# Fitting a minibinder to deoxyhypusine hydroxylase

This site on deoxyhypusine hydroxylase posed a problem of mixed chemistry: acidic side chains lay among hydrophobic patches. Covering a patch sheds water favorably, but burying a nearby carboxylate is costly unless it finds a polar partner. All structures and binding changes here were computed, not measured at the bench.

Target sequence: MFALRNLGDEEAVLALGDGLQCSSALFRHEIGYVLGQMQHPAAVPALRAALECSGESPMVRHEAAEALGSIGKEECLAVLQQFRGDGERVVKESCEVALDMLEYENSGQFQYADELVRLQG

Starting binder, 70 residues: MSRRELFRRLKIRFHELFREHIDSDREEAIRLFKEFAASLSDSPFVRRIIEYFLRSMRVMFEDVEEERAR

Backbone model:
């Protein structure tokens, strides 16, 4: 059942991912936004590639980071952690927010100490 | 409601305001987002996300301006 649902969404997600090659940064940002709203794991490779591209617009990179956090797969952790130190503040902060979403759902696994204390308390 | 769902709701409103004001006054977009966010719960997560979106909106408008200058 869940596999059949993913099949239809996967085709749409991969087609949208091709839009990340458009020359317009605004359009690429829009694709990242839509992929984050769909929350489908098939989007992860395209979003990682956008976030990893240092030459990509910060507008697009931060959107990719947010989308990865919204998808919430464990495989998103490494790239988000890698770019939480990025020189672009908006990219850095998007990675921090995305990690916060992932860490909360995994409860107690990652470290922002105030949240862990509250959960244990 | 999960943190991801709350973030998603805020992101939808943020995106609407960004699109509506992309060619106009960014301060109006910021003001309207603050008004919307004030109607939501006052959790530490919501406050942090509001500040995050306010900072990111500034950068996004600057990037649009830079692209137009080309």
């Amino acid at each position: 059942m869940f596999a059949l649902r993913n099949l239809g969404d996967e085709e749409a997600v991969l087609a949208l991912g091709d839009g990340l090659q458009c020359s317009s940064a605004l359009f690429r940002h829009e694709i990242g936004y839509v992929l984050g709203q769909m929350q489908h794991p098939a989007a992860v490779p395209a979003l990682r590639a956008a976030l990893e591209c240092s030459g990509e617009s910060p507008m697009v990179r931060h959107e990719a980071a947010e989308a990865l956090g919204s998808i919430g797969k464990e495989e998103c952790l490494a790239v988000l952690q890698q770019f939480r130190g990025d020189g672009e503040r908006v990219v850095k902060e998007s990675c921090e927010v995305a990690l916060d979403m992932l860490e909360y759902e995994n409860s107690g696994q990652f470290q922002y100490a105030d949240e862990l204390v509250r959960l244990q308390g | 409601m999960s943190r991801r769902e709350l973030f998603r709701r805020l992101k939808i409103r943020f995106h609407e305001l960004f699109r509506e004001h992309i060619d106009s006054d960014r301060e109006e977009a910021i003001r309207l987002f603050k008004e919307f966010a004030a109607s939501l719960s006052d959790s530490p997560f919501v406050r942090r996300i509001i500040e995050y979106f306010l900072r990111s909106m500034r950068v996004m408008f600057e990037d649009v301006e830079e692209e137009r200058a080309r």

The binder made contact mainly through helices 1 and 3. Each trial applied substitutions to the best design so far and was judged against it.

## The rim and the acidic center

The first trial changed arginine 3 to lysine, arginine 19 to leucine and glutamate 67 to phenylalanine, and the prediction was essentially unchanged binding. Lys3 kept the salt bridge to target Asp100 but left Tyr104. Leu19 replaced a salt bridge to target Glu30 with simple packing, and Phe67 only grazed target Ala25. The starting design stayed.

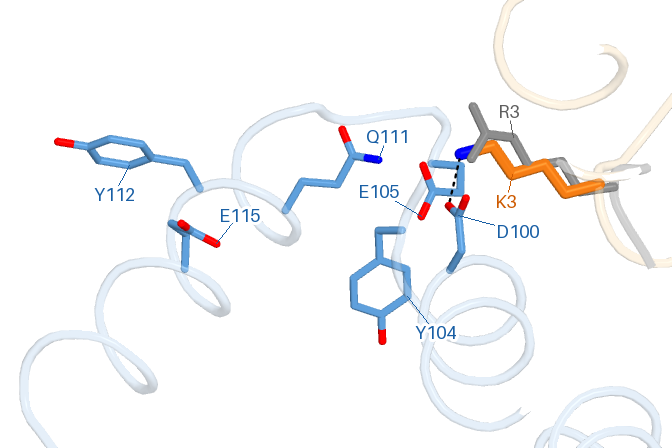
Arginine 3 to lysine, with the old side chain gray, the new one orange and target residues, including Asp100 and Tyr104, blue. Dashes in these pictures mark polar contacts in a single prediction; the text goes by what most predictions agree on, which may be fewer bonds.

The model estimated that isoleucine 12 to arginine with aspartate 63 to valine boosted binding. Val63 gave up a hydrogen bond to the backbone of target Met59 but lay against both Met59 and Leu26, a patch that plausibly suited a nonpolar side chain. Arg12 only brushed target Gln37, where isoleucine had packed. Both were carried forward, their separate contributions unknown.

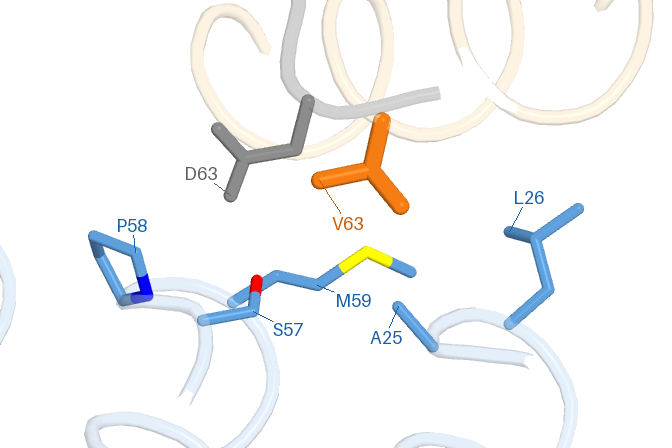
Aspartate 63 to valine, with target Leu26 and Met59.

With arginine 3 to lysine, phenylalanine 7 to tyrosine and lysine 11 to histidine, estimated affinity was lower than that of the best design so far. Lys3 met target Met101, and Tyr7 added a hydrogen bond to target Glu66. His11, probably neutral, replaced salt bridges to target Glu63 and Glu66 with hydrogen bonds. No single cause could be isolated, and the set was dropped.

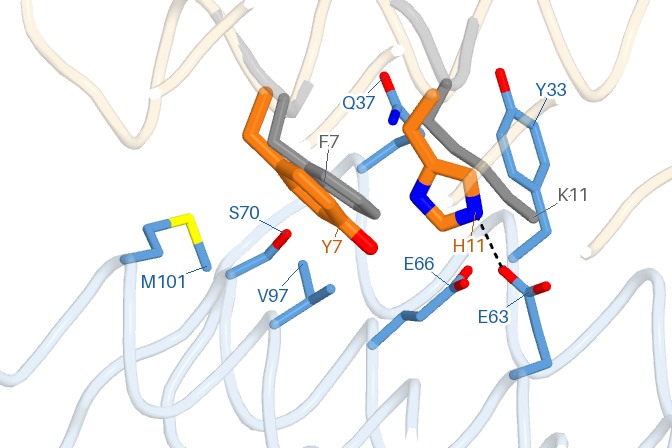
Lysine 11 to histidine and phenylalanine 7 to tyrosine, with target Tyr33, Glu63 and Glu66.

The variant with arginine 4 to histidine and glutamate 67 to aspartate was predicted to engage the target less strongly. His4 hydrogen-bonded to target Glu105 but lost arginine's bonds to the backbone of Ser70 and Ile71. Asp67 likewise lost a bond to the backbone of target Ala25. Both replacements may have been too short, and neither was kept.

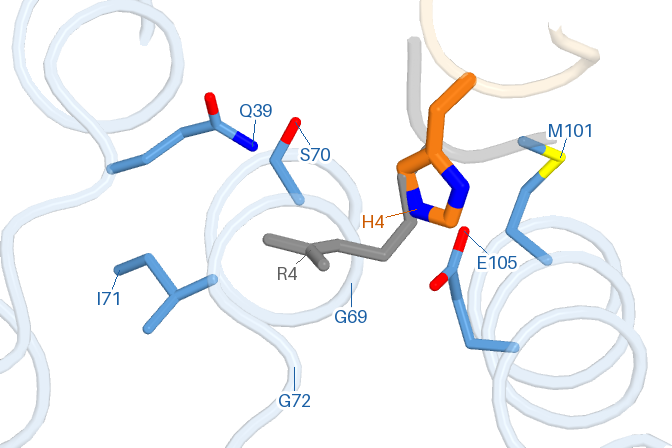
Arginine 4 to histidine, with target Ser70, Ile71 and Glu105.

Arginine 48 to lysine came with methionine 60 to isoleucine; predicted binding was preserved. Lys48 paired with target Asp100 but no longer with Glu96, while Ile60 stayed on target Met59 and exchanged His29 for His62. Like all ties, this left the best design so far in place.

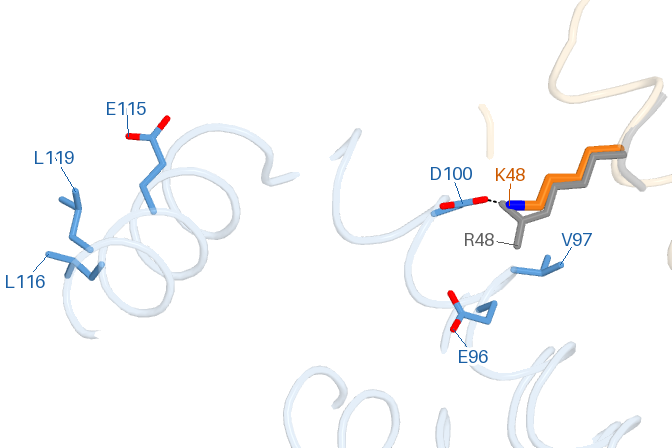
Arginine 48 to lysine, with target Glu96 and Asp100.

## Along helix 1 and the edges

For phenylalanine 7 to methionine, the prediction was reduced binding. The ring had spanned target Glu66, Val97 and Met101, whereas methionine reached only Met101, and the binder's Arg4 also lost its bond to target Ile71. A broad, rigid ring apparently filled this space better than a flexible chain, so Phe7 stayed.

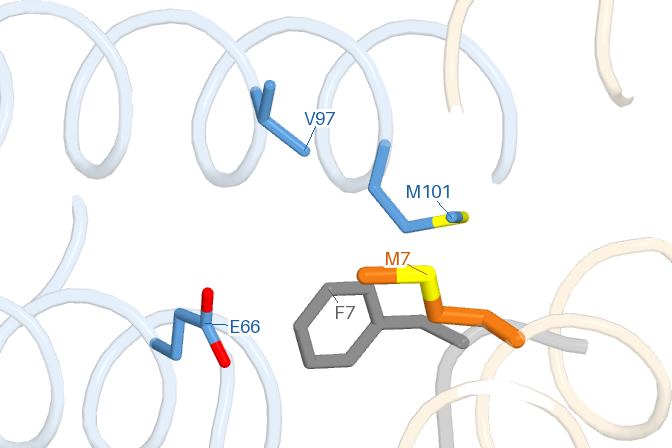
Phenylalanine 7 to methionine, with target Glu66, Val97 and Met101.

The model estimated that arginine 19 to lysine made no real difference to binding. Either cation formed a salt bridge with target Glu30. Since leucine had also been tolerated here alongside other substitutions, the position seemed permissive.

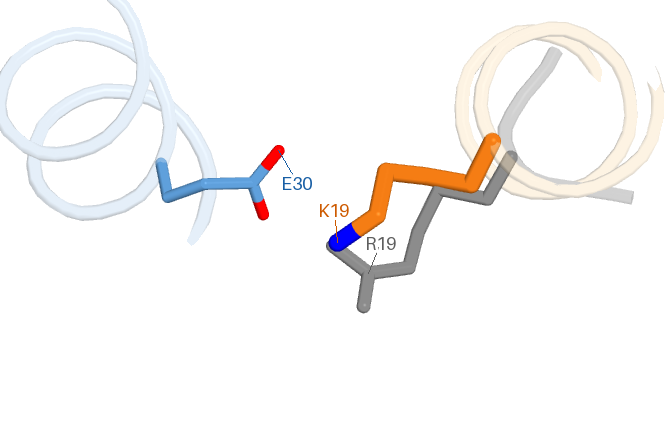
Arginine 19 to lysine, with target Glu30.

After arginine 3 to asparagine and valine 64 to phenylalanine, estimated affinity was close to that of the best design so far. Asn3 rested on target Tyr104, where the arginine had merely skimmed Asp100 and Met101. Phe64 lost valine's contact with target Leu26 and found no stable partner, so its extra bulk added no packing.

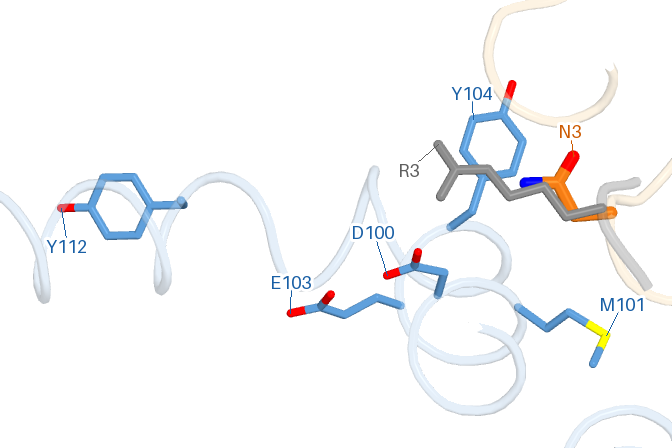
Arginine 3 to asparagine, with target Asp100, Met101 and Tyr104.

## Around target Glu66 and Val90

The variant with arginine 3 to lysine, tyrosine 52 to leucine and methionine 60 to serine was predicted to engage the target more strongly. Leu52 gave up hydrogen bonds to target His62, Glu66 and Ser94 yet still nestled against Glu66, Glu93, Ser94 and Val97. Buried hydrogen bonds may barely repay the cost of removing water, which could explain why these were dispensable. Lys3 formed a salt bridge with target Asp100, and the small Ser60 left target His29 but stayed on Met59. All three were carried forward, with the credit undivided.

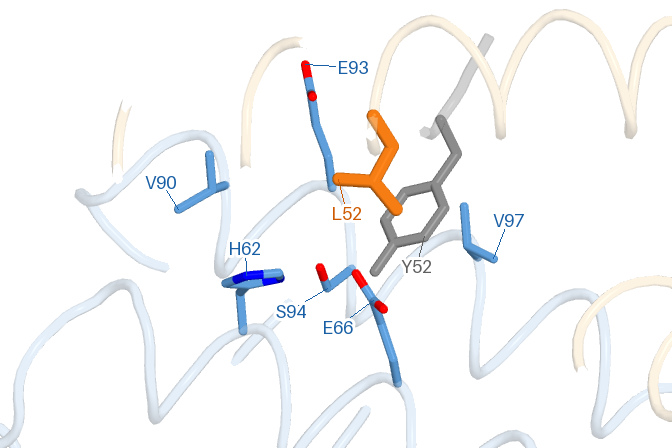
Tyrosine 52 to leucine, with target His62, Glu66, Ser94 and Val97.

For lysine 11 to histidine alone, the prediction was about equal binding. His11 remained against target Tyr33 and hydrogen-bonded to Glu63, although the salt bridges to Glu63 and Glu66 disappeared. A full positive charge therefore seemed unnecessary in this setting, but Lys11 stayed.

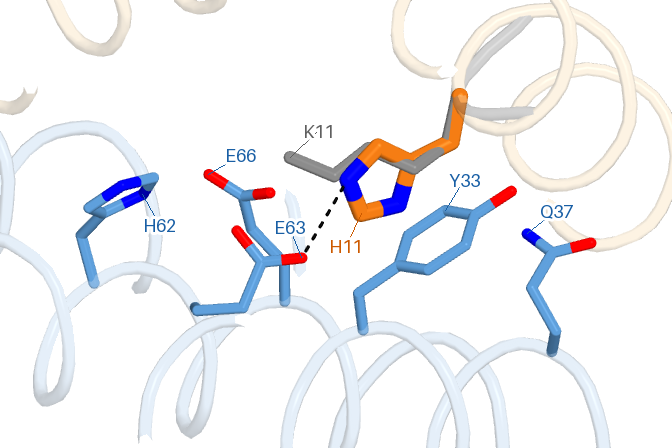
Lysine 11 to histidine, with target Tyr33, Glu63 and Glu66.

The model estimated that phenylalanine 7 to tyrosine, valine 59 to arginine and glutamate 65 to alanine together improved binding. Tyr7 hydrogen-bonded to target Glu66 and traded packing against Val97 for Ser70. Arg59 left target Pro58 and Met59, kept Val90 and reached Glu88 for a salt bridge. Position 65 made no lasting contact either way, though removing an acid may have eased repulsion from the acidic site. All were adopted. Tyr7 had earlier belonged to a losing set, a reminder that a group's result is no verdict on each member.

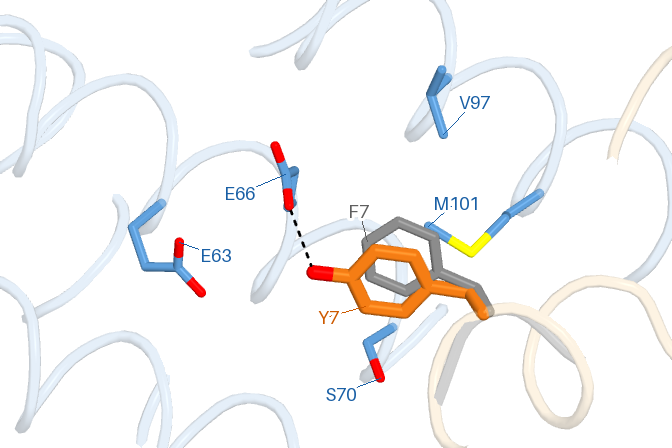
Phenylalanine 7 to tyrosine, with target Glu66, Ser70 and Met101.

With lysine 3 to histidine and arginine 55 to glutamate, estimated affinity remained about level. His3 held target Asp100 through a hydrogen bond instead of a salt bridge. Arg55 had paired with target Glu93 while sitting near the positive Arg89; Glu55 paired with that arginine instead. Either charge could thus find a partner here. Neither substitution was kept.

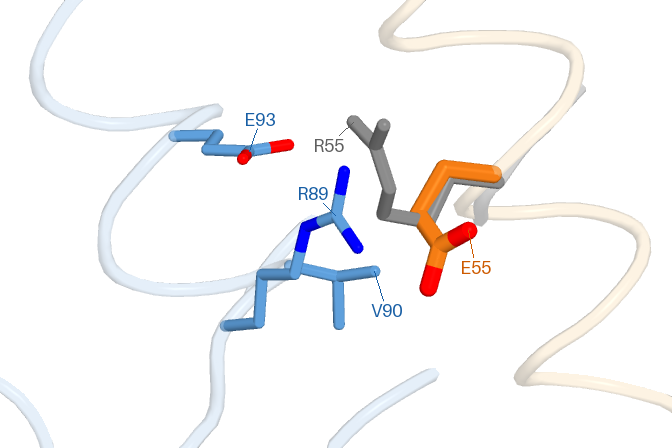
Arginine 55 to glutamate, with target Arg89 and Glu93.

The phenylalanine 53 to glutamine variant was predicted to engage the target about as strongly as the best design so far. Gln53 hydrogen-bonded to target Glu66, which the ring had scarcely reached, and binder Ser56 gained a bond to target His62. The new bonds perhaps only replaced bonds to water, and Phe53 stayed.

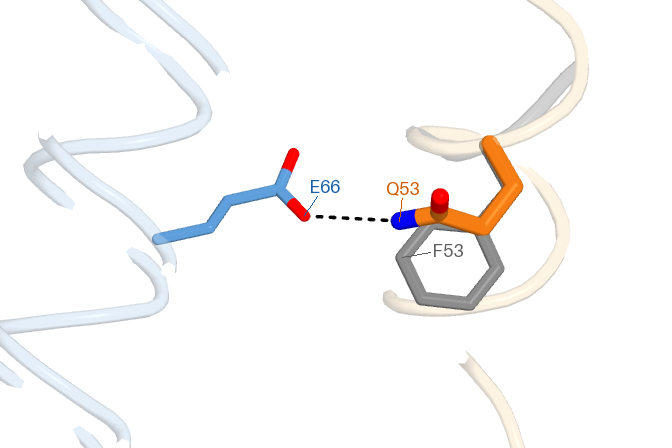
Phenylalanine 53 to glutamine, with target Glu66.

## Near target Ser70

Lysine 3 to arginine, lysine 11 to arginine and arginine 12 to isoleucine came together; predicted binding fell sharply. Arg3 kept the salt bridge to target Asp100, and position 12 remained marginal. Arg11 retained its salt bridges and added hydrogen bonds to target Gln37 and Ser70, but the binder's Arg4 lost its hold on target Ile71, Gly72 and Met101. The bulkier Arg11 may have disturbed that region, though it was never tested alone. The set was discarded.

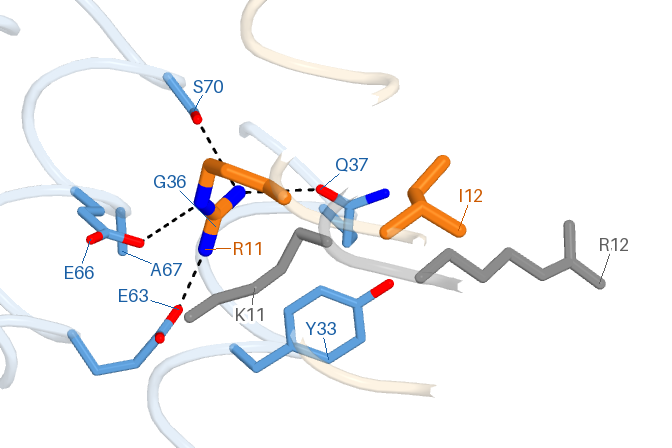
Lysine 11 to arginine and arginine 12 to isoleucine, with target Gln37, Glu63, Glu66 and Ser70.

For arginine 4 to alanine with arginine 55 to serine, the prediction was greatly reduced binding. Ala4 lost all of arginine's contacts, including bonds to the backbone of target Ser70 and Ile71 and a salt bridge to Glu105. Ser55 lost the salt bridge to target Glu93 and most of the nearby packing. Both truncations could have contributed, and both arginines stayed.

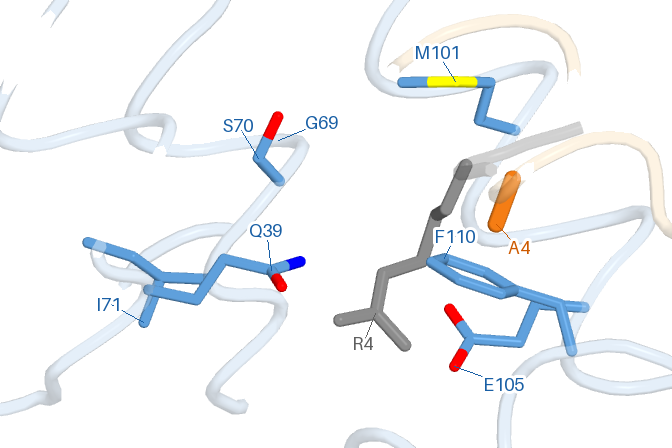
Arginine 4 to alanine, with target Ser70, Ile71 and Glu105.

## Beside target His62

The model estimated that leucine 52 to phenylalanine with serine 56 to alanine diminished binding. Phe52 touched the same target residues as leucine, so its contacts explained little. Ala56 drew away from target His62 and Val90, and binder Lys3 lost its salt bridge to target Asp100, perhaps because the binder sat differently. The pair was dropped.

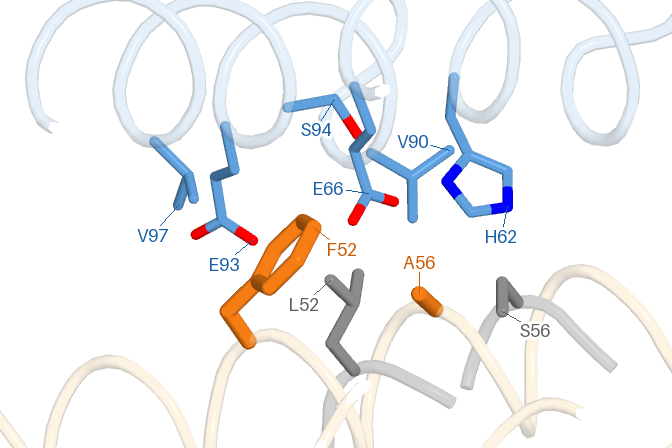
Leucine 52 to phenylalanine and serine 56 to alanine, with target His62, Val90 and Val97.

With serine 60 to aspartate, estimated affinity was higher than that of the best design so far. Asp60 kept the contact with target Met59 and added packing and a hydrogen bond to His62, whose ring is a natural donor for a carboxylate. Elsewhere, binder Phe18 and Ile22 settled onto target Leu26, while binder Arg48 lost its salt bridge to target Glu96. Even on an acidic target, an acid could apparently help when it had a local partner. It was retained.

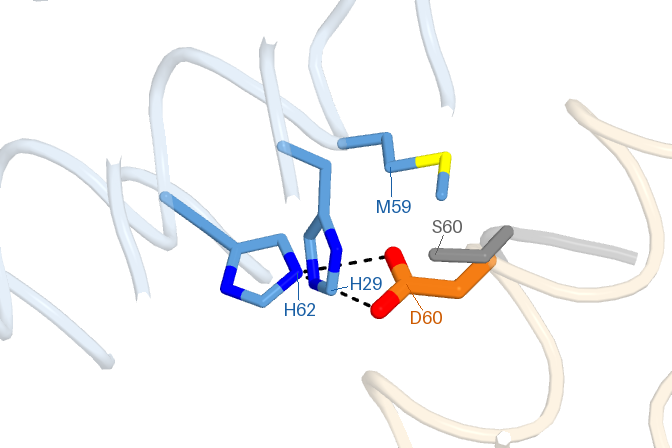
Serine 60 to aspartate, with target His29, Met59 and His62.

## The whole interface

The best design overall carried Lys3, Tyr7, Arg12, Leu52, Arg59, Asp60, Val63 and Ala65. It was predicted to bind far better than the start, with a confidently modelled interface.

Final sequence: MSKRELYRRLKRRFHELFREHIDSDREEAIRLFKEFAASLSDSPFVRRIIELFLRSMRRDFEVVAEERAR

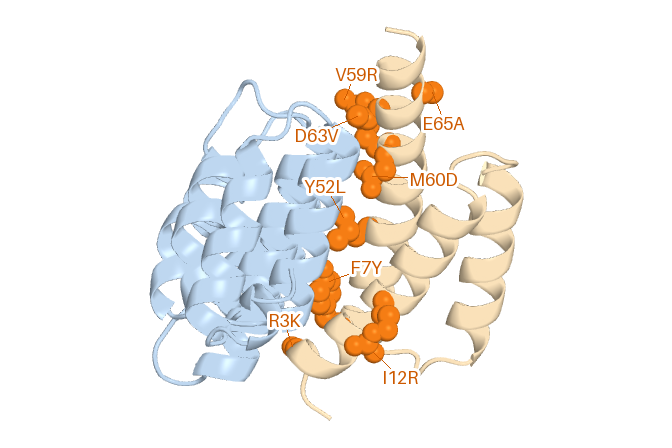
The final complex, with the target pale blue, the binder pale orange and side chains that differ from the start as orange spheres.

On binder helix 1, the predictions favored arginine at position 4, long enough to reach the backbone of target Ser70 and Ile71, and an aromatic ring at 7 against target Glu66 and Met101. Lysine at 11 suited target Glu63 and Glu66, with histidine tolerated as a lone substitution. Binder His15 and Phe18 also lined the interface but were never varied.

On helix 3, the favored combination placed leucine at 52 against target Val97, serine at 56 and aspartate at 60 beside target His62, arginine at 59 by target Glu88, and valine at 63 on target Met59. Of these, only Asp60 showed its predicted benefit in isolation. Binder positions 3, 19, 48 and 53 accepted alternatives, and 55 accepted either charge.

The predictions argued against methionine at 7 and, less conclusively because the substitutions came in groups, against shortening Arg4, truncating Arg55, placing arginine at 11 or pairing Phe52 with Ala56. Overall, they favored nonpolar packing supported by well-placed polar partners, while extra hydrogen bonds alone did not ensure a gain.